The binder, a nanobody, covered a surface where a strand, its flanking loops and nearby helices come together on the toxin co-regulated pilus biosynthesis protein Q C-terminal domain-containing protein from Burkholderiaceae. Hydrophobic side chains lay beside acidic ones there. All structures and binding outcomes here were computed, and none was measured in an assay.

Target sequence: MATRVTSHKTDAPDPQSSADTAVSFALVGGQSLETQLSGWAKQAGWAITWNTPDDWVVPHDYAYGTDFQSAVEKVFTQMAEDGADVRADIWKGNHSVVVDKAGVME

Starting nanobody: EVQLVESGGGLVQPGGSLTLSCAASGSISSYDILAWYRQAPGKKRELVAGITSDGSTTYMDSVKGRFTISRDNAKNSVYLQMNSLRAEDTAVYYCAAMRKRRWLFKAYWGQGTLVTVSS

Modelled complex:
Amino acid sequence: MATRVTSHKTDAPDPQSSADTAVSFALVGGQSLETQLSGWAKQAGWAITWNTPDDWVVPHDYAYGTDFQSAVEKVFTQMAEDGADVRADIWKGNHSVVVDKAGVME
Amino acid sequence: EVQLVESGGGLVQPGGSLTLSCAASGSISSYDILAWYRQAPGKKRELVAGITSDGSTTYMDSVKGRFTISRDNAKNSVYLQMNSLRAEDTAVYYCAAMRKRRWLFKAYWGQGTLVTVSS
């Protein structure tokens, strides 16, 4: 199953790493995925736009490391394996993630 | 896609009781978990109680013995009986229906009903 994650790596400068905290990106079991990813973005100094009415809940705690972009990529790769109708477009240069319905090729 | 509408919230004194109801627009028997969540202002939404399709229940520790989740498949409804209420139970309560996927649940949420526990 093909991944529904597209990373748009522009050449715009990265304004900073999350250098003043030891930030670890984890999902907590039983909590909304949208809410948690929005919290990750806030901690990392990124914006996230959730353009789908759909939401998900993880059954268990999962850890995704300390890099926001990698963590988001891993989450949405797993969602694609789950058949979720969702994708993420990651724009490193603008520090933004746009979450939409995946759209299906006919 | 199910629509969920909560009711029964309100102002109640400490030690009091309240019953929350959640009406579903379709069959609840097709979902793997029905649940109540709550969110206090400035706090994260947290799971309060869940009930599986076979009737097994789970509760957060702080509500065990005080809250009871139940379901009525014929009425497509989920209930939360809340007894011995405390100030810390003040929150917006949300009904949720969840269908299991490979490693996560697809979740459907109600709009929430406010419960305020105050003297």

Numbering runs sequentially along each chain and follows no antibody scheme. In the nanobody's CDR3 loop, F105 and A107 paired their backbones with target strand residues V57 and D55. Binder L104 rested against target W56, V58 and M79, while binder K106 formed a salt bridge with target D54. From the framework, Y37 and W109 hydrogen-bonded to target G30 and D55. Each trial made substitutions in the incumbent, the best nanobody so far, and was compared with it.

## Trial 1

Predicted affinity fell sharply after R101->S + R102->Q + L104->R + F105->L. These positions had touched target W56, V57, V58, P59, M79 and D82, but the variant could not be placed reliably. Putting a charged arginine among hydrophobic residues was one possible cause, though no substitution was isolated.

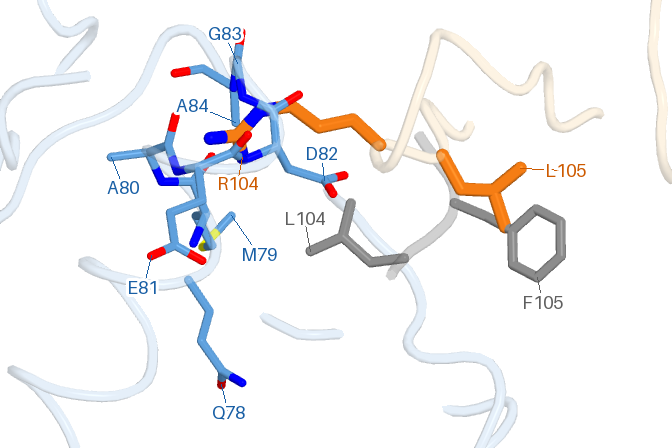
F105->L and L104->R, laid onto the earlier pose, with old side chains gray, new ones orange and target residues, including Q78, M79 and D82, blue. The close-ups each come from a single predicted structure, whose polar contacts are dashed; the text goes by what most predictions agree on, which may be fewer bonds.

## Trial 2

R102->L + L104->W + F105->S + K106->V was evaluated, and the prediction was strongly unfavorable. No dependable binding arrangement emerged. The set removed both the ring lying on target V57 and P59 and the charge paired with target D54, so the blame could not be assigned.

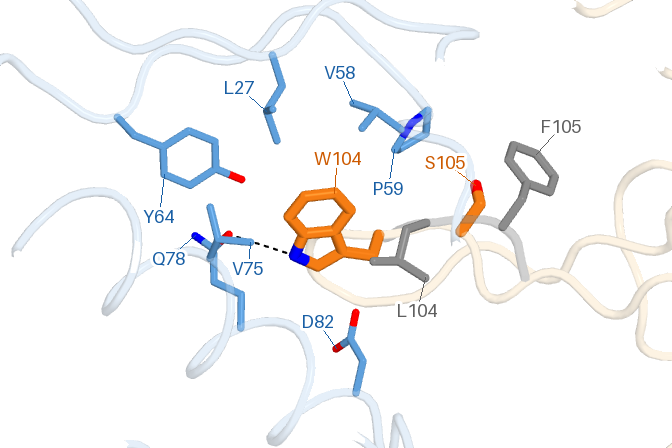
L104->W and F105->S with target L27, V58, P59 and Q78.

## Trial 3

The binder was altered by L104->P, and its modelled grip loosened greatly. Leucine had contacted target W56, V58 and M79, whereas the proline variant had no trustworthy placement. Proline reaches less far and constrains the backbone, which may have disturbed the adjacent strand pairing.

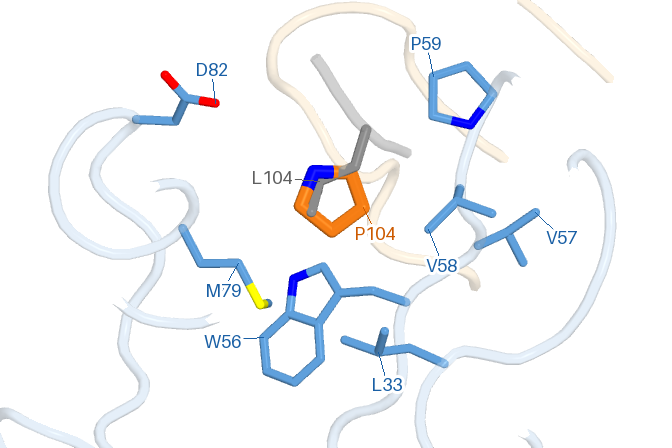
L104->P with target W56, V58 and M79.

## Trial 4

M98->W + R102->Y + L104->I + K106->R was a large predicted loss for binding. The original residues had met target D54, W56, V57, V58, M79 and D82, but the new complex was too uncertain to interpret. Two substitutions were conservative and two added aromatic bulk, and their effects could not be separated.

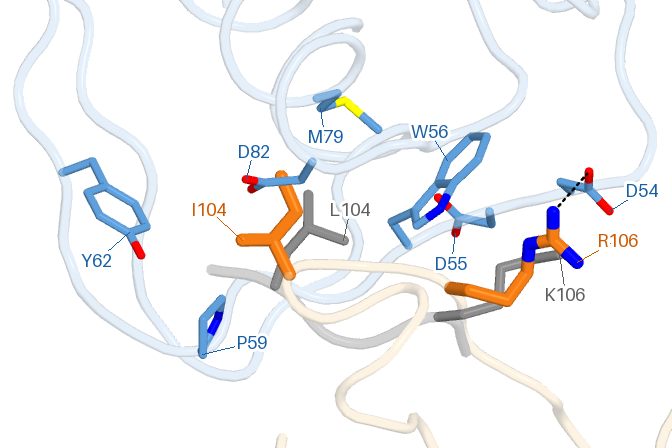
L104->I and K106->R with target D54, W56 and M79.

## Trial 5

Following L104->F, predicted affinity rose sharply, and this variant became the incumbent. Phenylalanine kept leucine's contacts with target W56, V58 and M79, reached L27, L33, Y62 and Q78, and hydrogen-bonded to D82 through its backbone. Binder W103 also gained hydrogen bonds to target Y62 and E81. The larger, flat ring apparently filled a hydrophobic pocket between strand and helices more completely.

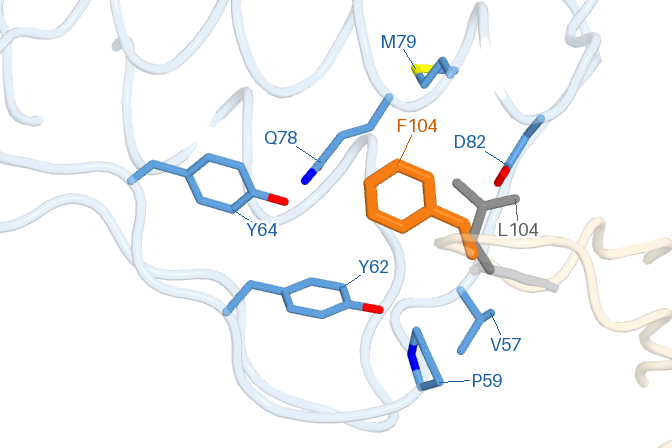
L104->F with target Y62, Q78, M79 and D82.

## Trial 6

For R101->Y, the computed call was neutral, and the incumbent stayed. Tyrosine leaned on target D82 as arginine had, while binder F104 lost touch with target L27. A positive charge at 101 therefore seemed dispensable, despite the acidic neighbor.

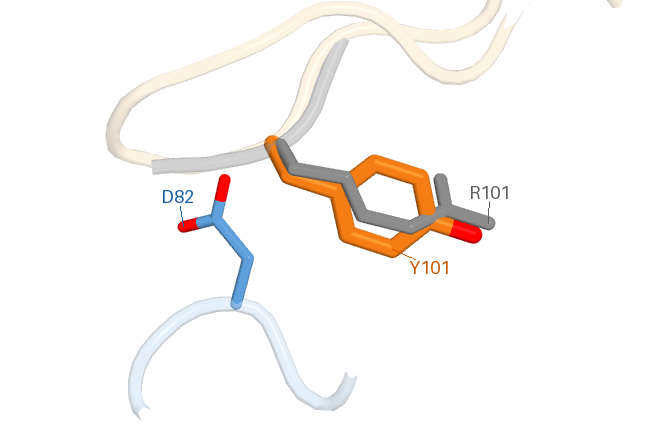
R101->Y with target D82.

## Trial 7

K106->W greatly loosened the predicted grip. Tryptophan still touched target W56 and reached G83 and A84, but the salt bridge to D54 vanished, and binder A107 came off target W56. The added surface contact probably could not replace a well-placed charge pair.

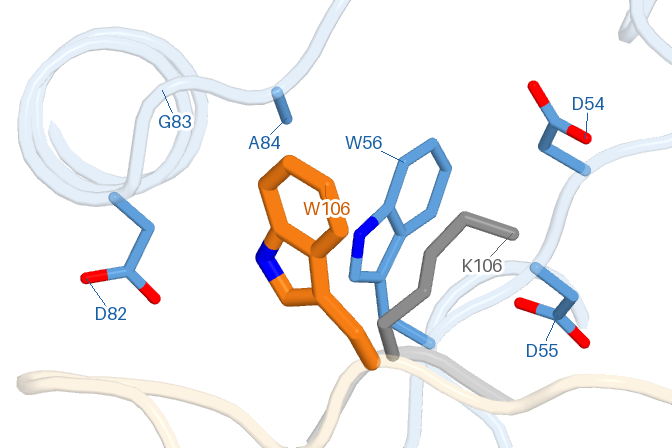
K106->W with target D54, W56, G83 and A84.

## Trial 8

R101->Y + F104->W + F105->M + A107->G was a heavy loss for modelled binding. Binder W104 kept target W56 and M79 but traded L27, L33, V58, Y62 and Q78 for packing around D82, G83 and A84, suggesting a ring too large for the pocket. Binder M105 preserved its position's contacts, whereas G107 made none consistently, so the damage may have had several sources.

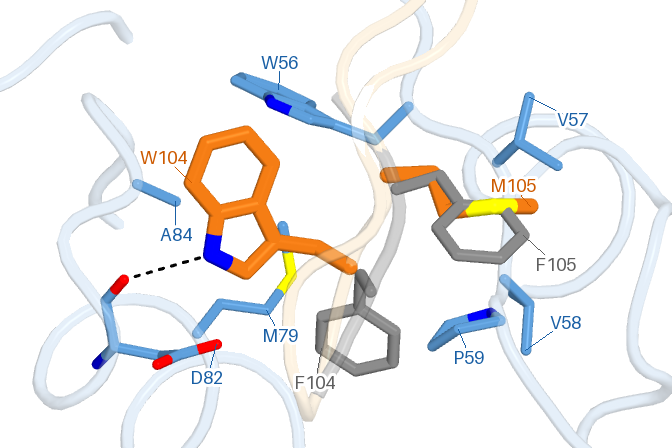
F104->W and F105->M with target W56, V57, M79 and D82.

## Trial 9

With W103->S, predicted affinity decreased. Tryptophan had lain against target Y62, Q78 and D82 and hydrogen-bonded to Y62, E81 and D82. Serine kept only the backbone bond to D82, probably because its side chain was too short to engage the helix. Binder F104 and W109 also lost contact with target Y62 and V57, respectively.

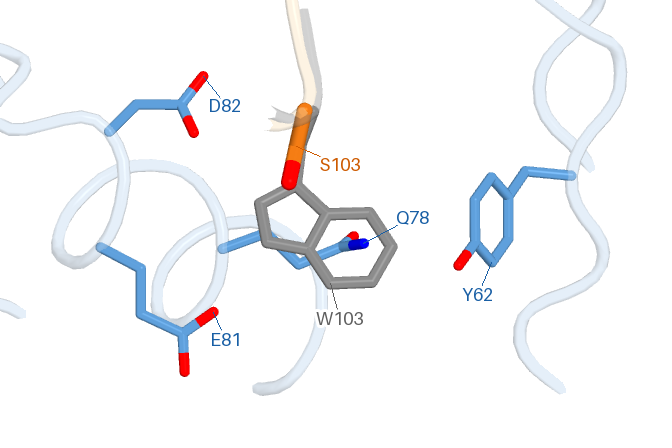
W103->S with target Y62, Q78, E81 and D82.

## Trial 10

The prediction for F104->N was strongly unfavorable. Phenylalanine's broad pocket contacts gave way to a complex with no reliable geometry. A small polar amide was presumably a poor match for the target's leucine, valine and methionine side chains.

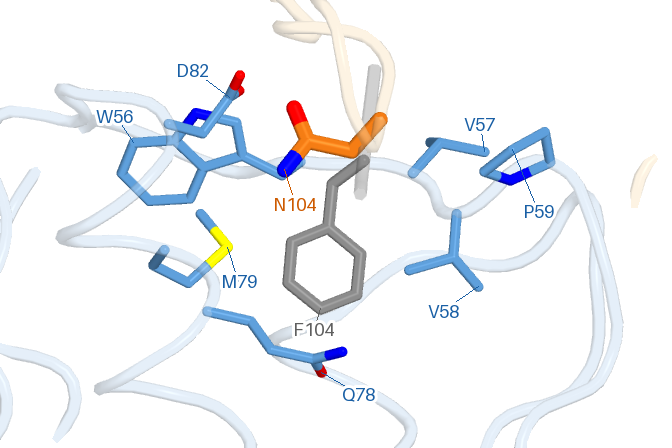
F104->N with target W56, V58 and M79.

## Trial 11

The binder received A107->K, and its computed hold weakened. Lysine kept the backbone bond to target D55 but lay against D55 and V57 instead of W56. Elsewhere, binder K100 and R101 gained contacts while Y37, K106 and W109 lost some, hinting that the long, charged side chain shifted the interface.

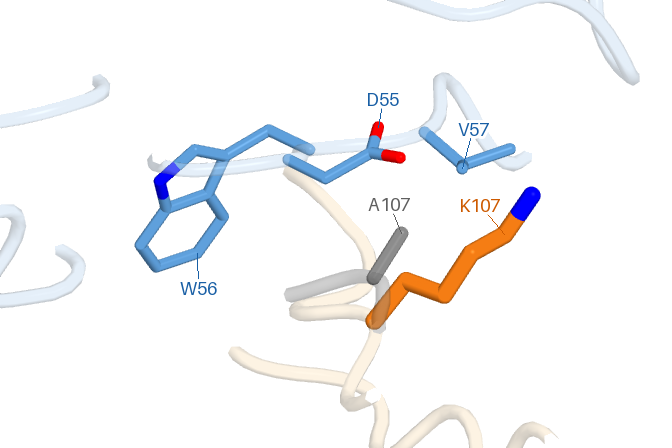
A107->K with target D55, W56 and V57.

## Trial 12

W103->N was predicted to be binding-neutral and was not carried forward. Asparagine gave up packing against target Y62, but kept the existing hydrogen bonds, still touched Q78 and D82, and added bonds to both. Unlike serine, it engaged the helix with its side chain, suggesting that a large ring was unnecessary here.

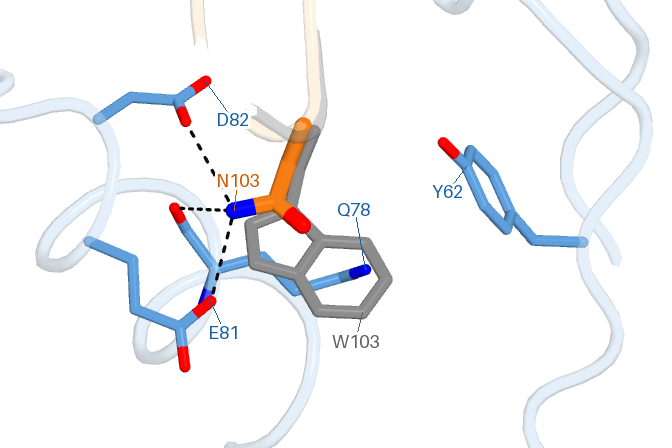
W103->N with target Y62, Q78, E81 and D82.

## Trial 13

After R101->G + W103->H + F104->L + F105->H, expected affinity declined. Both histidines kept much of their predecessors' contact, and G101 only grazed target D82. Binder L104 touched target V57 but missed L27 and Y62. Losing the ring at 104 was a plausible cause, given trial 5, but was not isolated here.

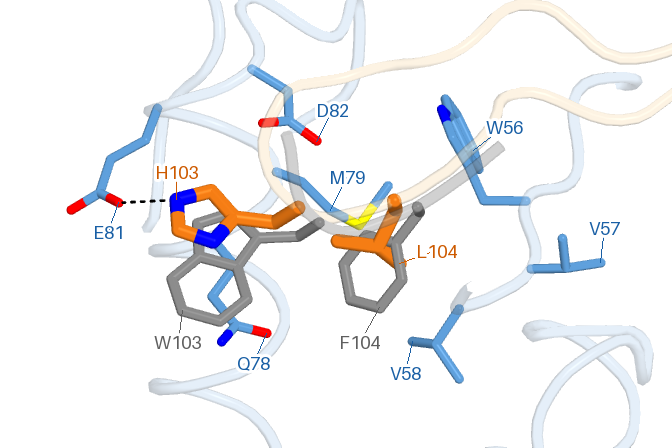
F104->L and W103->H with target W56, Q78, M79 and E81.

## Trial 14

R102->I + W103->S + F104->K + F105->L drew a strongly unfavorable prediction, with no credible docked arrangement. The set removed binder R102's salt bridge to target E81, repeated the serine of trial 9 and put a charge at the pocket position. Any of these could have contributed.

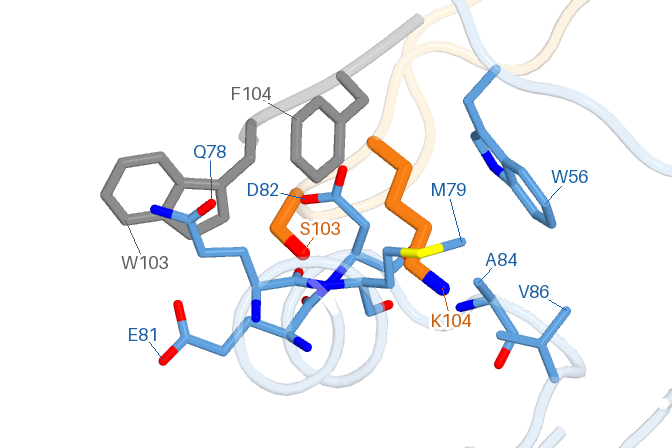
F104->K and W103->S, laid onto the earlier pose, with target W56, M79, E81 and D82.

## Trial 15

F105->R left the modelled grip much looser. Arginine retained the backbone bond to target V57 and contact with P59, but no longer packed against V57. Binder Y37 lost its bond to target G30, and binder A107 its contact with target W56. This nonpolar patch seemed to suit a ring better than a flexible, charged chain.

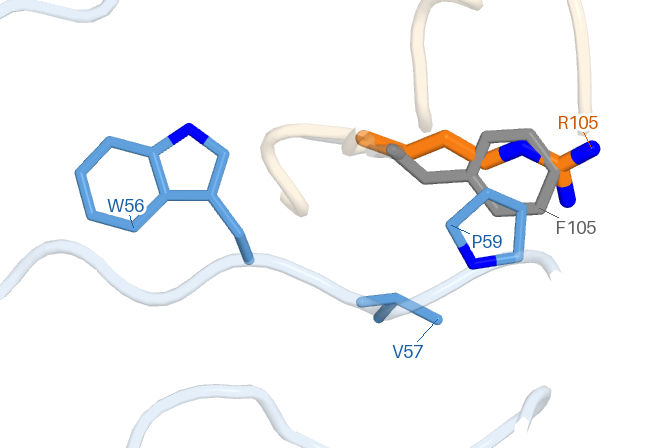
F105->R with target W56, V57 and P59.

## Trial 16

A107->V was a predicted gain for binding and joined F104 in the incumbent. Valine kept alanine's backbone bond to target D55 and its contact with W56, adding packing against D55 and V57. Its branched, nonpolar side chain favors strand geometry and probably covered the target strand more fully.

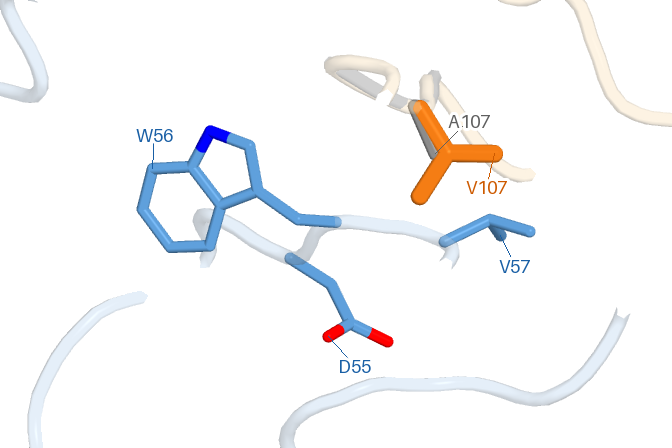
A107->V with target D55, W56 and V57.

## Trial 17

Following V107->I, predicted affinity was maintained, and the incumbent kept valine. Isoleucine made the same contacts with target D55, W56 and V57, so its extra carbon found no new partner. Binder M98 lost contact with target V57, and binder F104 with target L27 and Y62, at no evident cost.

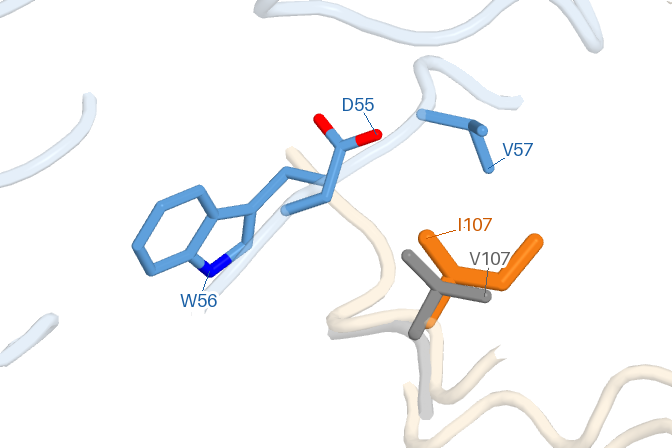
V107->I with target D55, W56 and V57.

## Trial 18

R101->G + W103->L + F105->Y + V107->I was evaluated, the computed call was favorable, and all four substitutions were kept. Binder Y105 and I107 preserved the strand contacts, while G101 scarcely reached target D82. Binder L103 retained only packing against target Q78 and the backbone bond to D82. Binder F104 gained target V75 and lost Y62, and binder M98 left target V57. The ring at 104 may have settled differently, but the contacts did not clearly explain the gain, and no single substitution could be credited.

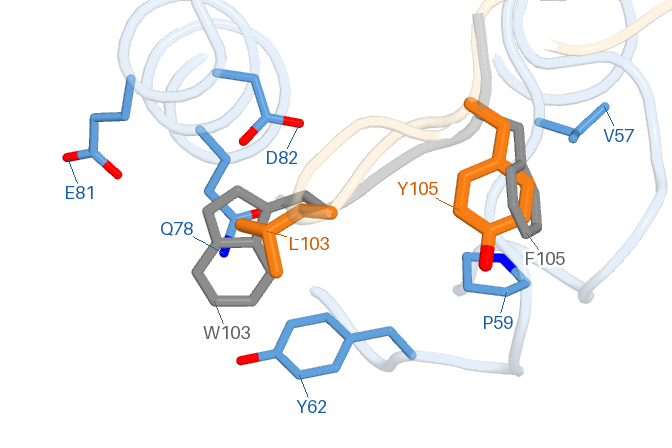
W103->L and F105->Y with target V57, P59, Q78 and D82.

## What the predictions favored

The best design carried R101->G + W103->L + L104->F + F105->Y + A107->I relative to the start. It was predicted to bind far better than the starting nanobody, with a confidently modelled interface.

Final nanobody: EVQLVESGGGLVQPGGSLTLSCAASGSISSYDILAWYRQAPGKKRELVAGITSDGSTTYMDSVKGRFTISRDNAKNSVYLQMNSLRAEDTAVYYCAAMRKGRLFYKIYWGQGTLVTVSS

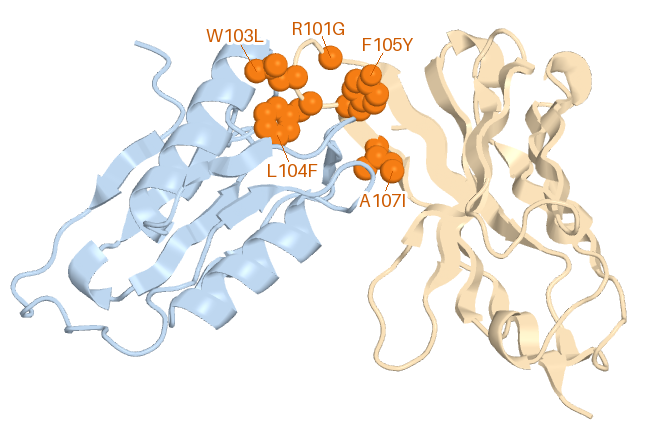
The final complex, with the target pale blue, the binder pale orange and side chains that differ from the start as orange spheres.

The predictions favored a CDR3 that paired its backbone with target D55 and V57 and placed phenylalanine at 104, in the pocket lined by target L33, W56, V58 and M79. Around that anchor, the binder did best with phenylalanine or tyrosine at 105, lysine at 106 facing target D54, and valine or isoleucine at 107, supported by framework Y37 and W109. Binder position 101 was tolerant, and 103 accepted varied side chains that reached target Q78.

The predictions disfavored proline or asparagine at 104, serine at 103, tryptophan at 106, and positive charges at 105 or 107. Leucine at 104 was modelled as much weaker than phenylalanine, and every combination putting tryptophan, isoleucine or a charged residue there fared poorly.